# Side-chain changes in an antibody Fv directed at Spirosoma XisI

A helical tyrosine, flanked by phenylalanines and other nonpolar residues, marked the site studied on the XisI protein from Spirosoma. The binder was an antibody Fv. All structures and binding changes described here were predicted by computation, and none was observed experimentally.

Target sequence: MDTKITTYSAIVTQWLDEFVTRMNGGRSSEYELIADETHHHYQVIRTGWRKDVFEYNVVFHFQIKPTGKVWLLVNNTDILVTDDLIERGIPALDIVIGFLPEFMRSYSGFAVA

Starting Fv: VH: EVQLVESGGGLVQPGGSLRLSCAASGFTFRIYAMSWVRQAPGKGLEWVATILDFVSRTYYLDSVKGRFTISRDSSKNTLYLQMNSLRAEDTAVYYCAPLYFDDKDYWGQGTLVTVSS VL: DIQMTQSPSSLSASVGDRVTITCKASQNIKNKVAWYQQKPGKAPKTLIYLASNLLTGVPSRFSGSGSGTDFTLTISSLQPEDFATYFCLQFYDTTETFGQGTKVEIK

Here is the predicted structure of the unmutated complex.
Amino acid sequence: MDTKITTYSAIVTQWLDEFVTRMNGGRSSEYELIADETHHHYQVIRTGWRKDVFEYNVVFHFQIKPTGKVWLLVNNTDILVTDDLIERGIPALDIVIGFLPEFMRSYSGFAVA
Amino acid sequence: EVQLVESGGGLVQPGGSLRLSCAASGFTFRIYAMSWVRQAPGKGLEWVATILDFVSRTYYLDSVKGRFTISRDSSKNTLYLQMNSLRAEDTAVYYCAPLYFDDKDYWGQGTLVTVSS
Amino acid sequence: DIQMTQSPSSLSASVGDRVTITCKASQNIKNKVAWYQQKPGKAPKTLIYLASNLLTGVPSRFSGSGSGTDFTLTISSLQPEDFATYFCLQFYDTTETFGQGTKVEIK
């Protein structure tokens, strides 16, 4: 039983669900949480029409790898989500800023891999 | 086209304060880390400070800790260096540059800070 | 505190010469080295990052090598436009350190 993966999945999923709820404001469904509990991929997407243009954006993407590390693959917001995850109990050394080149990850204060 | 333009330099007395700005334009992608680098007249390059955009991380040269503050206003795509308690040894041309290098070189032309009594 | 010791501090060479500039780090920094060129009155220009990767548009006569503590910038055949000062930079951890520079003068 991977207790670390189960715990971190719950933290990430709850944070993302709270974000979706806030962004939709109780009236919209433009923001959606998509979770793959088999491979531990967790996304928030946004879909909607702006006049004649269909918009599709990945807002957040997390992957929890078999090592138990939480990889942040996409953050298309100004939110410092990693601070919130640390406050909720994911140690900084279990978080990887996955969209950074490897040589910059040591600057982040998070895990390199 | 990506451009970085430093401004806010000038003549200031020791103990004074100055705020440098670095306006970034032409980016089609997010710059994740920005640095201030300075060069005293006739001297080499010296790193001053770095800020990461996506996390609450700032790093400073030891001699400027507590006196200088690096910050970023993402709504204006502008990097700042607030310099307090200035000393004569802070006299330099100040450059902003991204920490990360893709396949292009991103350096501004610099702004001169002169600290003299 | 990672120190970068750059040598020589200056050199004179003729057009066509092979020029070698070295930096030594005070600890293992893997390949976290960049090299810069600066001409008088101009901002620095990045030549090489991660010890050996040339930026687009940098002439192929420039090359970088090394890992760990010892790093080298080589100009295989010096050209008149290569008159400049060269700096190495370490960016291994949360701080950055430049070498003191090497002034290359053309005879």

Numbering is sequential along each chain and follows no antibody scheme. Binder residues carry a VH or VL label, and unlabelled residues belong to XisI.

## 1. VH Val55Phe

VH Val55Phe was predicted to destabilize the complex. The valine, in CDR-H2, had rested against Ile97 and Phe110. An aromatic ring may have been too bulky there, although the variant could not be placed reliably.

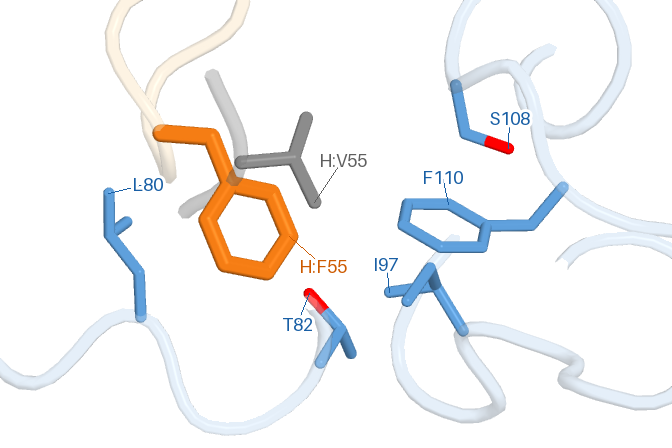
VH Val55Phe, with the old side chain in gray, the new one in orange, and target residues including Ile97 and Phe110 in blue. Dashes in these pictures mark polar contacts in a single prediction; a bond that most other predictions lack is treated as absent in the text.

## 2. VH Arg30Leu

Predicted affinity fell with VH Arg30Leu. This CDR-H1 arginine had formed a salt bridge with Asp78 and hydrogen bonds to the backbone of Asn75 and Thr77. The new geometry was uncertain, but a leucine side chain could supply neither kind of interaction.

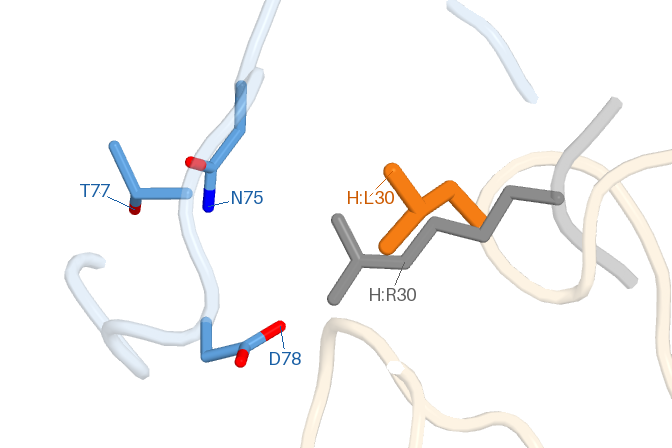
VH Arg30Leu beside Asn75, Thr77 and Asp78.

## 3. VH Phe54Asn

VH Phe54Asn was expected to reduce affinity. The CDR-H2 phenylalanine had lain against Phe99, and a polar amide was probably a poor partner for that ring. No dependable structure was available to check this.

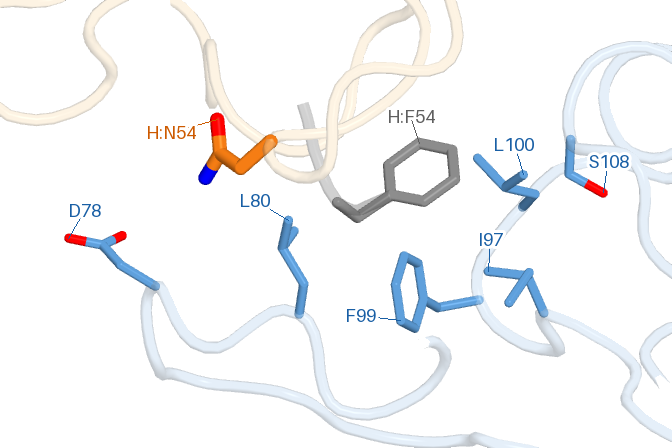
VH Phe54Asn overlaid on the earlier design's pose, near Ile97, Phe99 and Leu100.

## 4. VL Thr94Asp

VL Thr94Asp gave a predicted loss. The CDR-L3 threonine had only grazed Ser106 and Tyr107, and the variant's binding mode was unresolved, so the contacts did not explain the result.

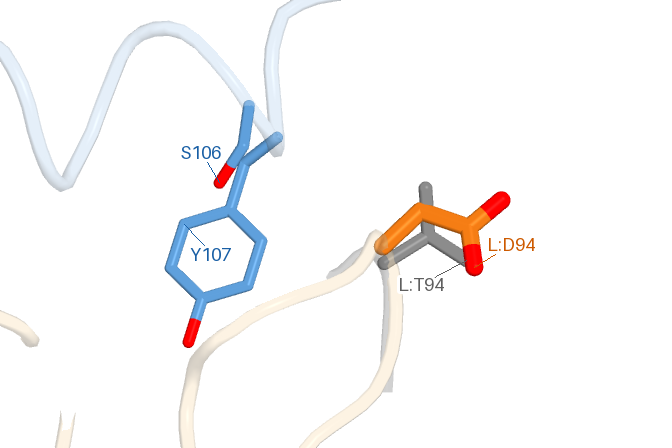
VL Thr94Asp with Ser106 and Tyr107.

## 5. VL Glu96Asp

With VL Glu96Asp, predicted affinity fell. The change kept the charge but shortened a CDR-L3 side chain that only just reached Tyr107. Reach may have mattered, though the aspartate's placement was uncertain.

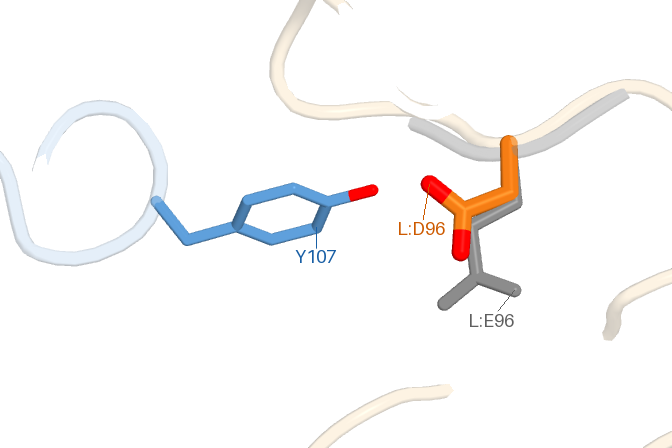
VL Glu96Asp superimposed on the earlier design's pose, beside Tyr107.

## 6. VH Ala33Leu

VH Ala33Leu was predicted to stabilize the complex. Where the CDR-H1 alanine had scarcely reached Met104, leucine packed against both Met104 and Tyr107, plausibly filling spare nonpolar space. Nearby, VH Thr50 gained contact with Tyr107, VH Leu52 with Leu100, and VH Leu99 with Phe103. Hydrogen bonds from VH Arg30 to the Asn75 backbone and from VH Ser56 to Asp83 were lost. This variant became the best design so far.

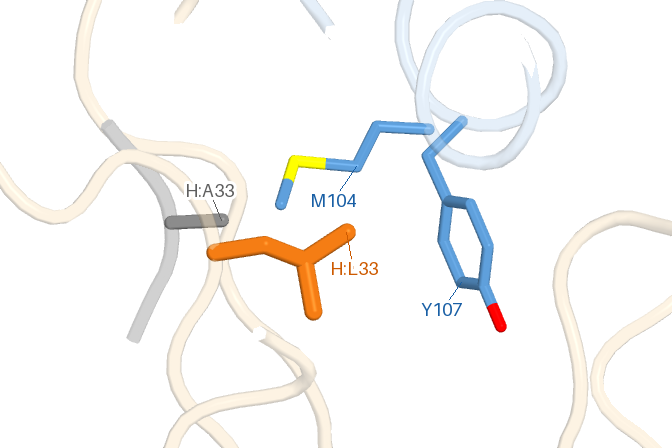
VH Ala33Leu with Met104 and Tyr107.

## 7. VH Val55Ser

VH Val55Ser brought a predicted loss relative to the new best design. Valine had packed against Ser108 and Phe110 in that background, whereas serine merely brushed Leu80. The small polar side chain apparently left this patch poorly covered.

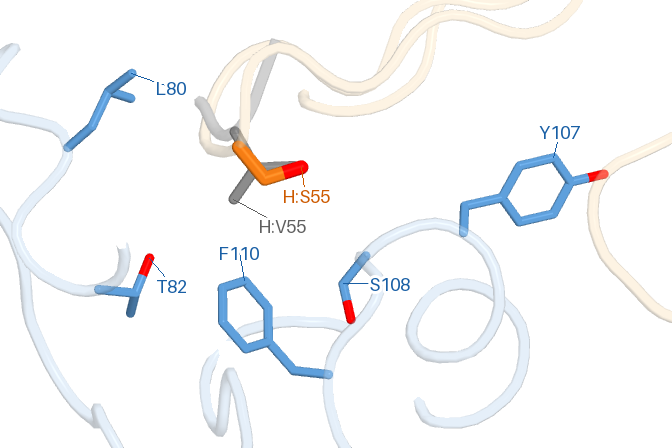
VH Val55Ser near Leu80, Ser108 and Phe110.

## 8. VH Leu52Tyr

Predicted affinity fell sharply with VH Leu52Tyr. The CDR-H2 leucine had nestled among Leu100, Tyr107 and Ser108. A longer, rigid phenol probably did not fit there, although the modelled arrangement was too uncertain to show a clash.

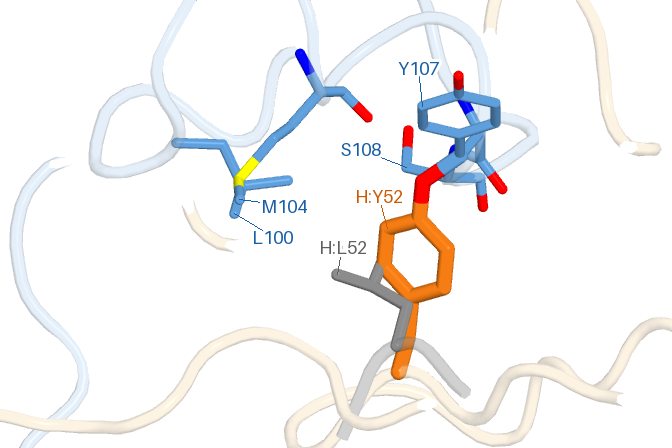
VH Leu52Tyr among Leu100, Met104, Tyr107 and Ser108.

## 9. VH Phe101Tyr

VH Phe101Tyr left predicted affinity essentially unchanged and was not kept. With the added hydroxyl, this CDR-H3 residue gave up its packing against Phe103 and only skimmed Met104. VH Tyr100 picked up contact with Phe103, perhaps compensating, while the salt bridge from VL Lys32 to Glu102 disappeared.

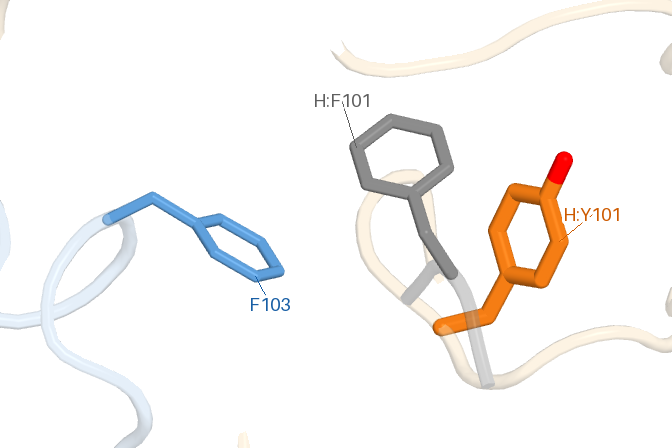
VH Phe101Tyr beside Phe103.

## 10. VH Phe54Val

VH Phe54Val was expected to enhance affinity and was carried forward. Phenylalanine had contacted Ile97 and Phe99, and valine retained only Phe99. Elsewhere, VH Arg30 gained a hydrogen bond to the Thr77 backbone and a salt bridge with Asp78, and VH Ile31 met Phe99. VH Tyr32 lost Phe99 and Leu100, and VH Leu99 lost Phe103. Together with the asparagine variant, this suggested that the position needed nonpolar character but no ring.

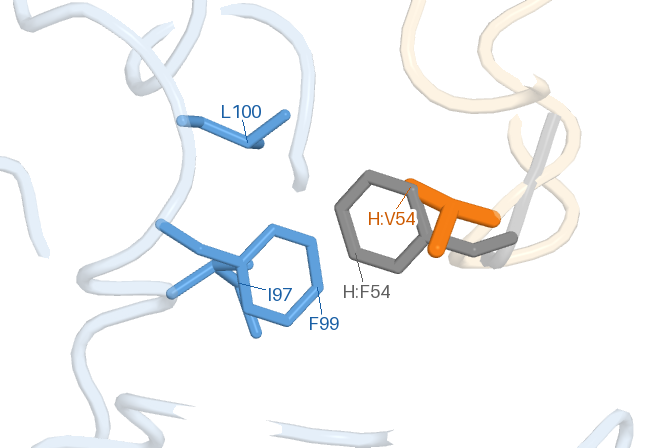
VH Phe54Val with Ile97, Phe99 and Leu100.

## 11. VH Val55Ile

VH Val55Ile was predicted to destabilize the complex. Isoleucine kept the valine's partners, Ile97, Ser108 and Phe110, but the CDR-H1 contacts shifted. VH Arg30 lost its bonds to Thr77 and Asp78, and VH Ile31 left Phe99, while VH Tyr32 gained Phe99, Leu100 and Met104. Since phenylalanine and serine had also given predicted losses, the position appeared to suit a nonpolar group of just valine's size.

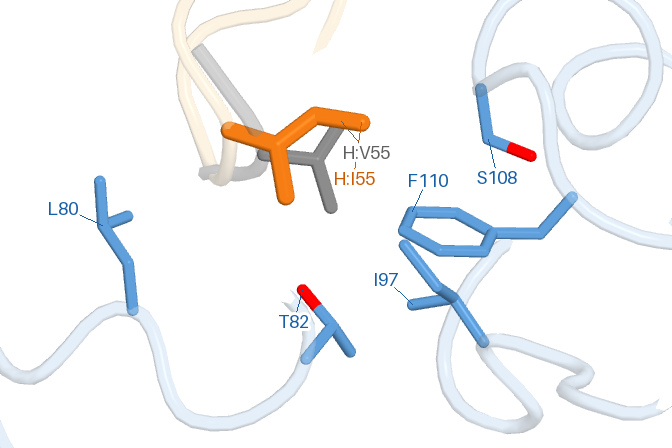
VH Val55Ile near Ile97, Ser108 and Phe110.

## 12. VH Ile31Leu

VH Ile31Leu was predicted to be about neutral and was not adopted. Both isomers lay against Phe99, suggesting that branching mattered little here. The salt bridge between VL Lys32 and Glu102 again vanished without an evident net cost.

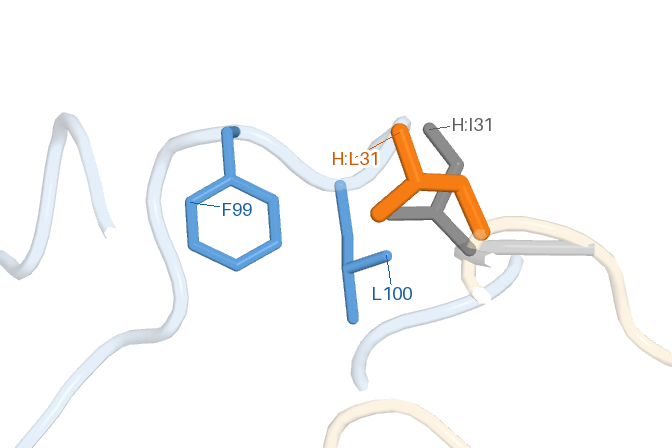
VH Ile31Leu beside Phe99 and Leu100.

## 13. VL Lys32Tyr

Predicted affinity rose with VL Lys32Tyr, which joined the best design so far. This CDR-L1 position lost its salt bridge with Glu102 but stayed against Phe103, for which an aromatic ring was plausibly a better partner than a flexible, charged chain. VL Thr94 gained packing with Tyr107. The VH Arg30 salt bridge with Asp78 was lost, as was the hydrogen bond from the VL Asp93 backbone to Tyr107.

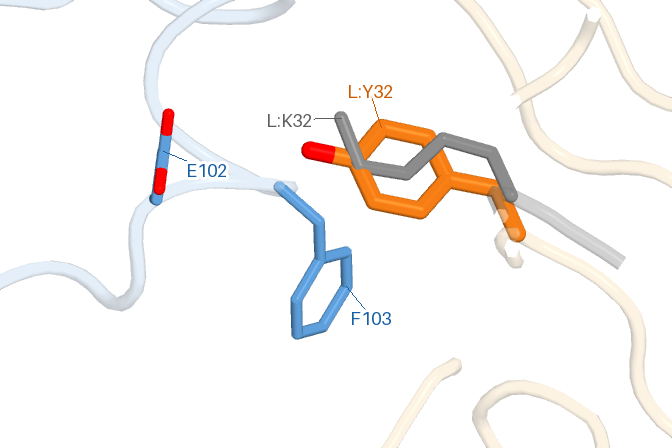
VL Lys32Tyr with Glu102 and Phe103.

## 14. VL Phe91Leu/Asp93Tyr

The paired change VL Phe91Leu/Asp93Tyr was expected to reduce affinity. VL Leu91 preserved the hydrogen bond from its backbone to Tyr107 but lacked the former ring's contact with Phe103. VL Tyr93 only grazed Tyr107, much as the aspartate had grazed Ser106. VL Glu96 gained packing and a hydrogen bond with Tyr107. Uncovering Phe103 may have been costly, but neither change was tested alone.

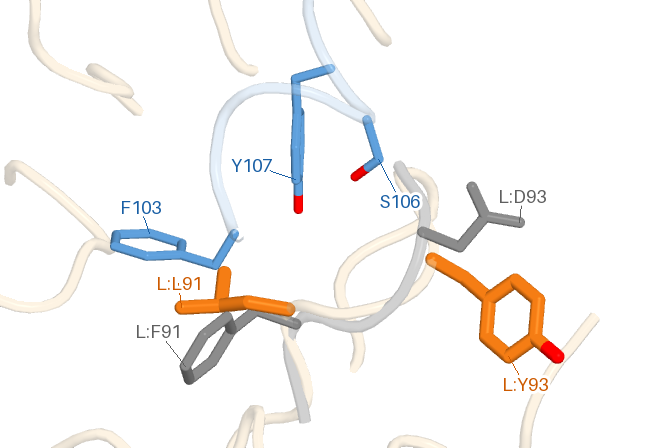
VL Phe91Leu/Asp93Tyr with Phe103, Ser106 and Tyr107.

## 15. VH Tyr59Asn

A predicted loss followed VH Tyr59Asn. The CDR-H2 tyrosine had both leaned on Tyr107 and hydrogen-bonded to its backbone. Asparagine made only marginal contact, and was probably too short for either role.

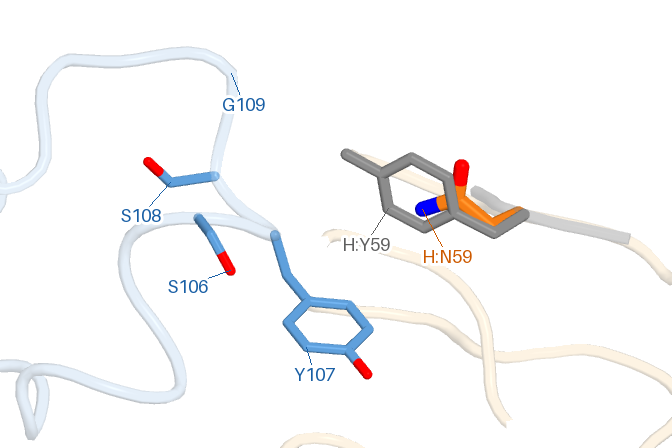
VH Tyr59Asn near Ser106, Tyr107, Ser108 and Gly109.

## 16. VH Phe29Ser/Ser56Gly

VH Phe29Ser/Ser56Gly produced a predicted gain, and both changes were kept. Neither residue at VH position 29 held a stable contact with XisI, and VH Gly56 only brushed Leu80, against which the serine had packed. VH Tyr32 gained Phe99, Leu100 and Met104, while VH Ile31 left Phe99 and VH Arg30 lost hydrogen bonds to the Asn75 and Thr77 backbone. The loops may have settled differently, but a similar exchange had accompanied the predicted loss with VH Val55Ile. The contacts therefore did not account for the gain, and neither change could be credited separately.

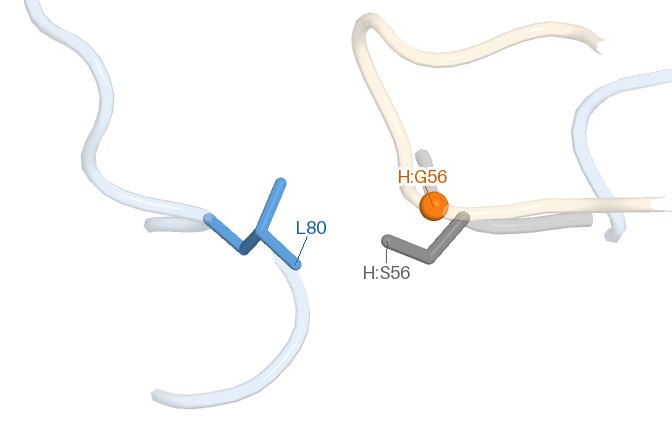
VH Ser56Gly beside Leu80.

## The resulting design and the preferences of the site

The best design overall combined VH Phe29Ser/Ala33Leu/Phe54Val/Ser56Gly with VL Lys32Tyr. It showed a large predicted gain over the starting Fv, and its interface was modelled with confidence.

Final Fv: VH: EVQLVESGGGLVQPGGSLRLSCAASGFTSRIYLMSWVRQAPGKGLEWVATILDVVGRTYYLDSVKGRFTISRDSSKNTLYLQMNSLRAEDTAVYYCAPLYFDDKDYWGQGTLVTVSS VL: DIQMTQSPSSLSASVGDRVTITCKASQNIKNYVAWYQQKPGKAPKTLIYLASNLLTGVPSRFSGSGSGTDFTLTISSLQPEDFATYFCLQFYDTTETFGQGTKVEIK

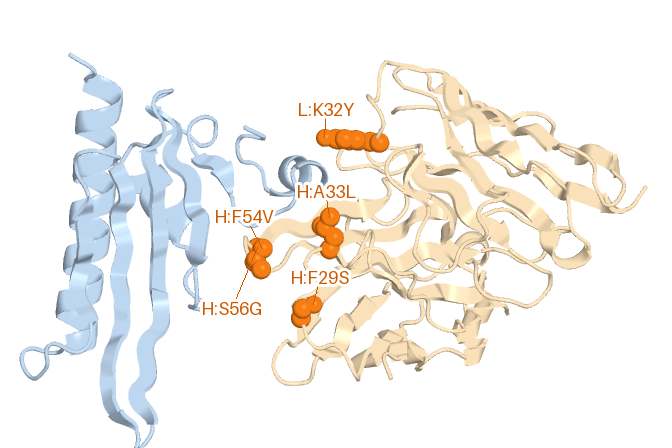
The final complex, with XisI in pale blue, the Fv in pale orange, and side chains that differ from the start as orange spheres.

The predictions favored a close, largely nonpolar enclosure of Tyr107, built from VH Leu33, VH Thr50, VH Leu52, VH Leu99 and VL Thr94. Long polar side chains completed it: VL Glu96 hydrogen-bonded to Tyr107, while VH Tyr59 and VH Arg57 reached the backbone of Tyr107 and Ser108, respectively. Around Phe103, they favored aromatic partners in VL Tyr32, VL Phe91 and VH Tyr100, supported by VL Leu50. Compact valines suited VH positions 54 and 55, facing Phe99 and the Ile97 and Phe110 patch, while VH Tyr32 spanned Phe99, Leu100 and Met104.

The predictions disfavored extra bulk at VH positions 52 and 55, small polar residues at VH positions 54, 55 and 59, and aspartate at VL positions 94 and 96. Leucine in place of VH Arg30 was also unfavorable in the starting design. Even so, the salt bridges to Asp78 and Glu102 were absent from the final interface, suggesting that well-fitted packing mattered more to predicted affinity than keeping those charge pairs.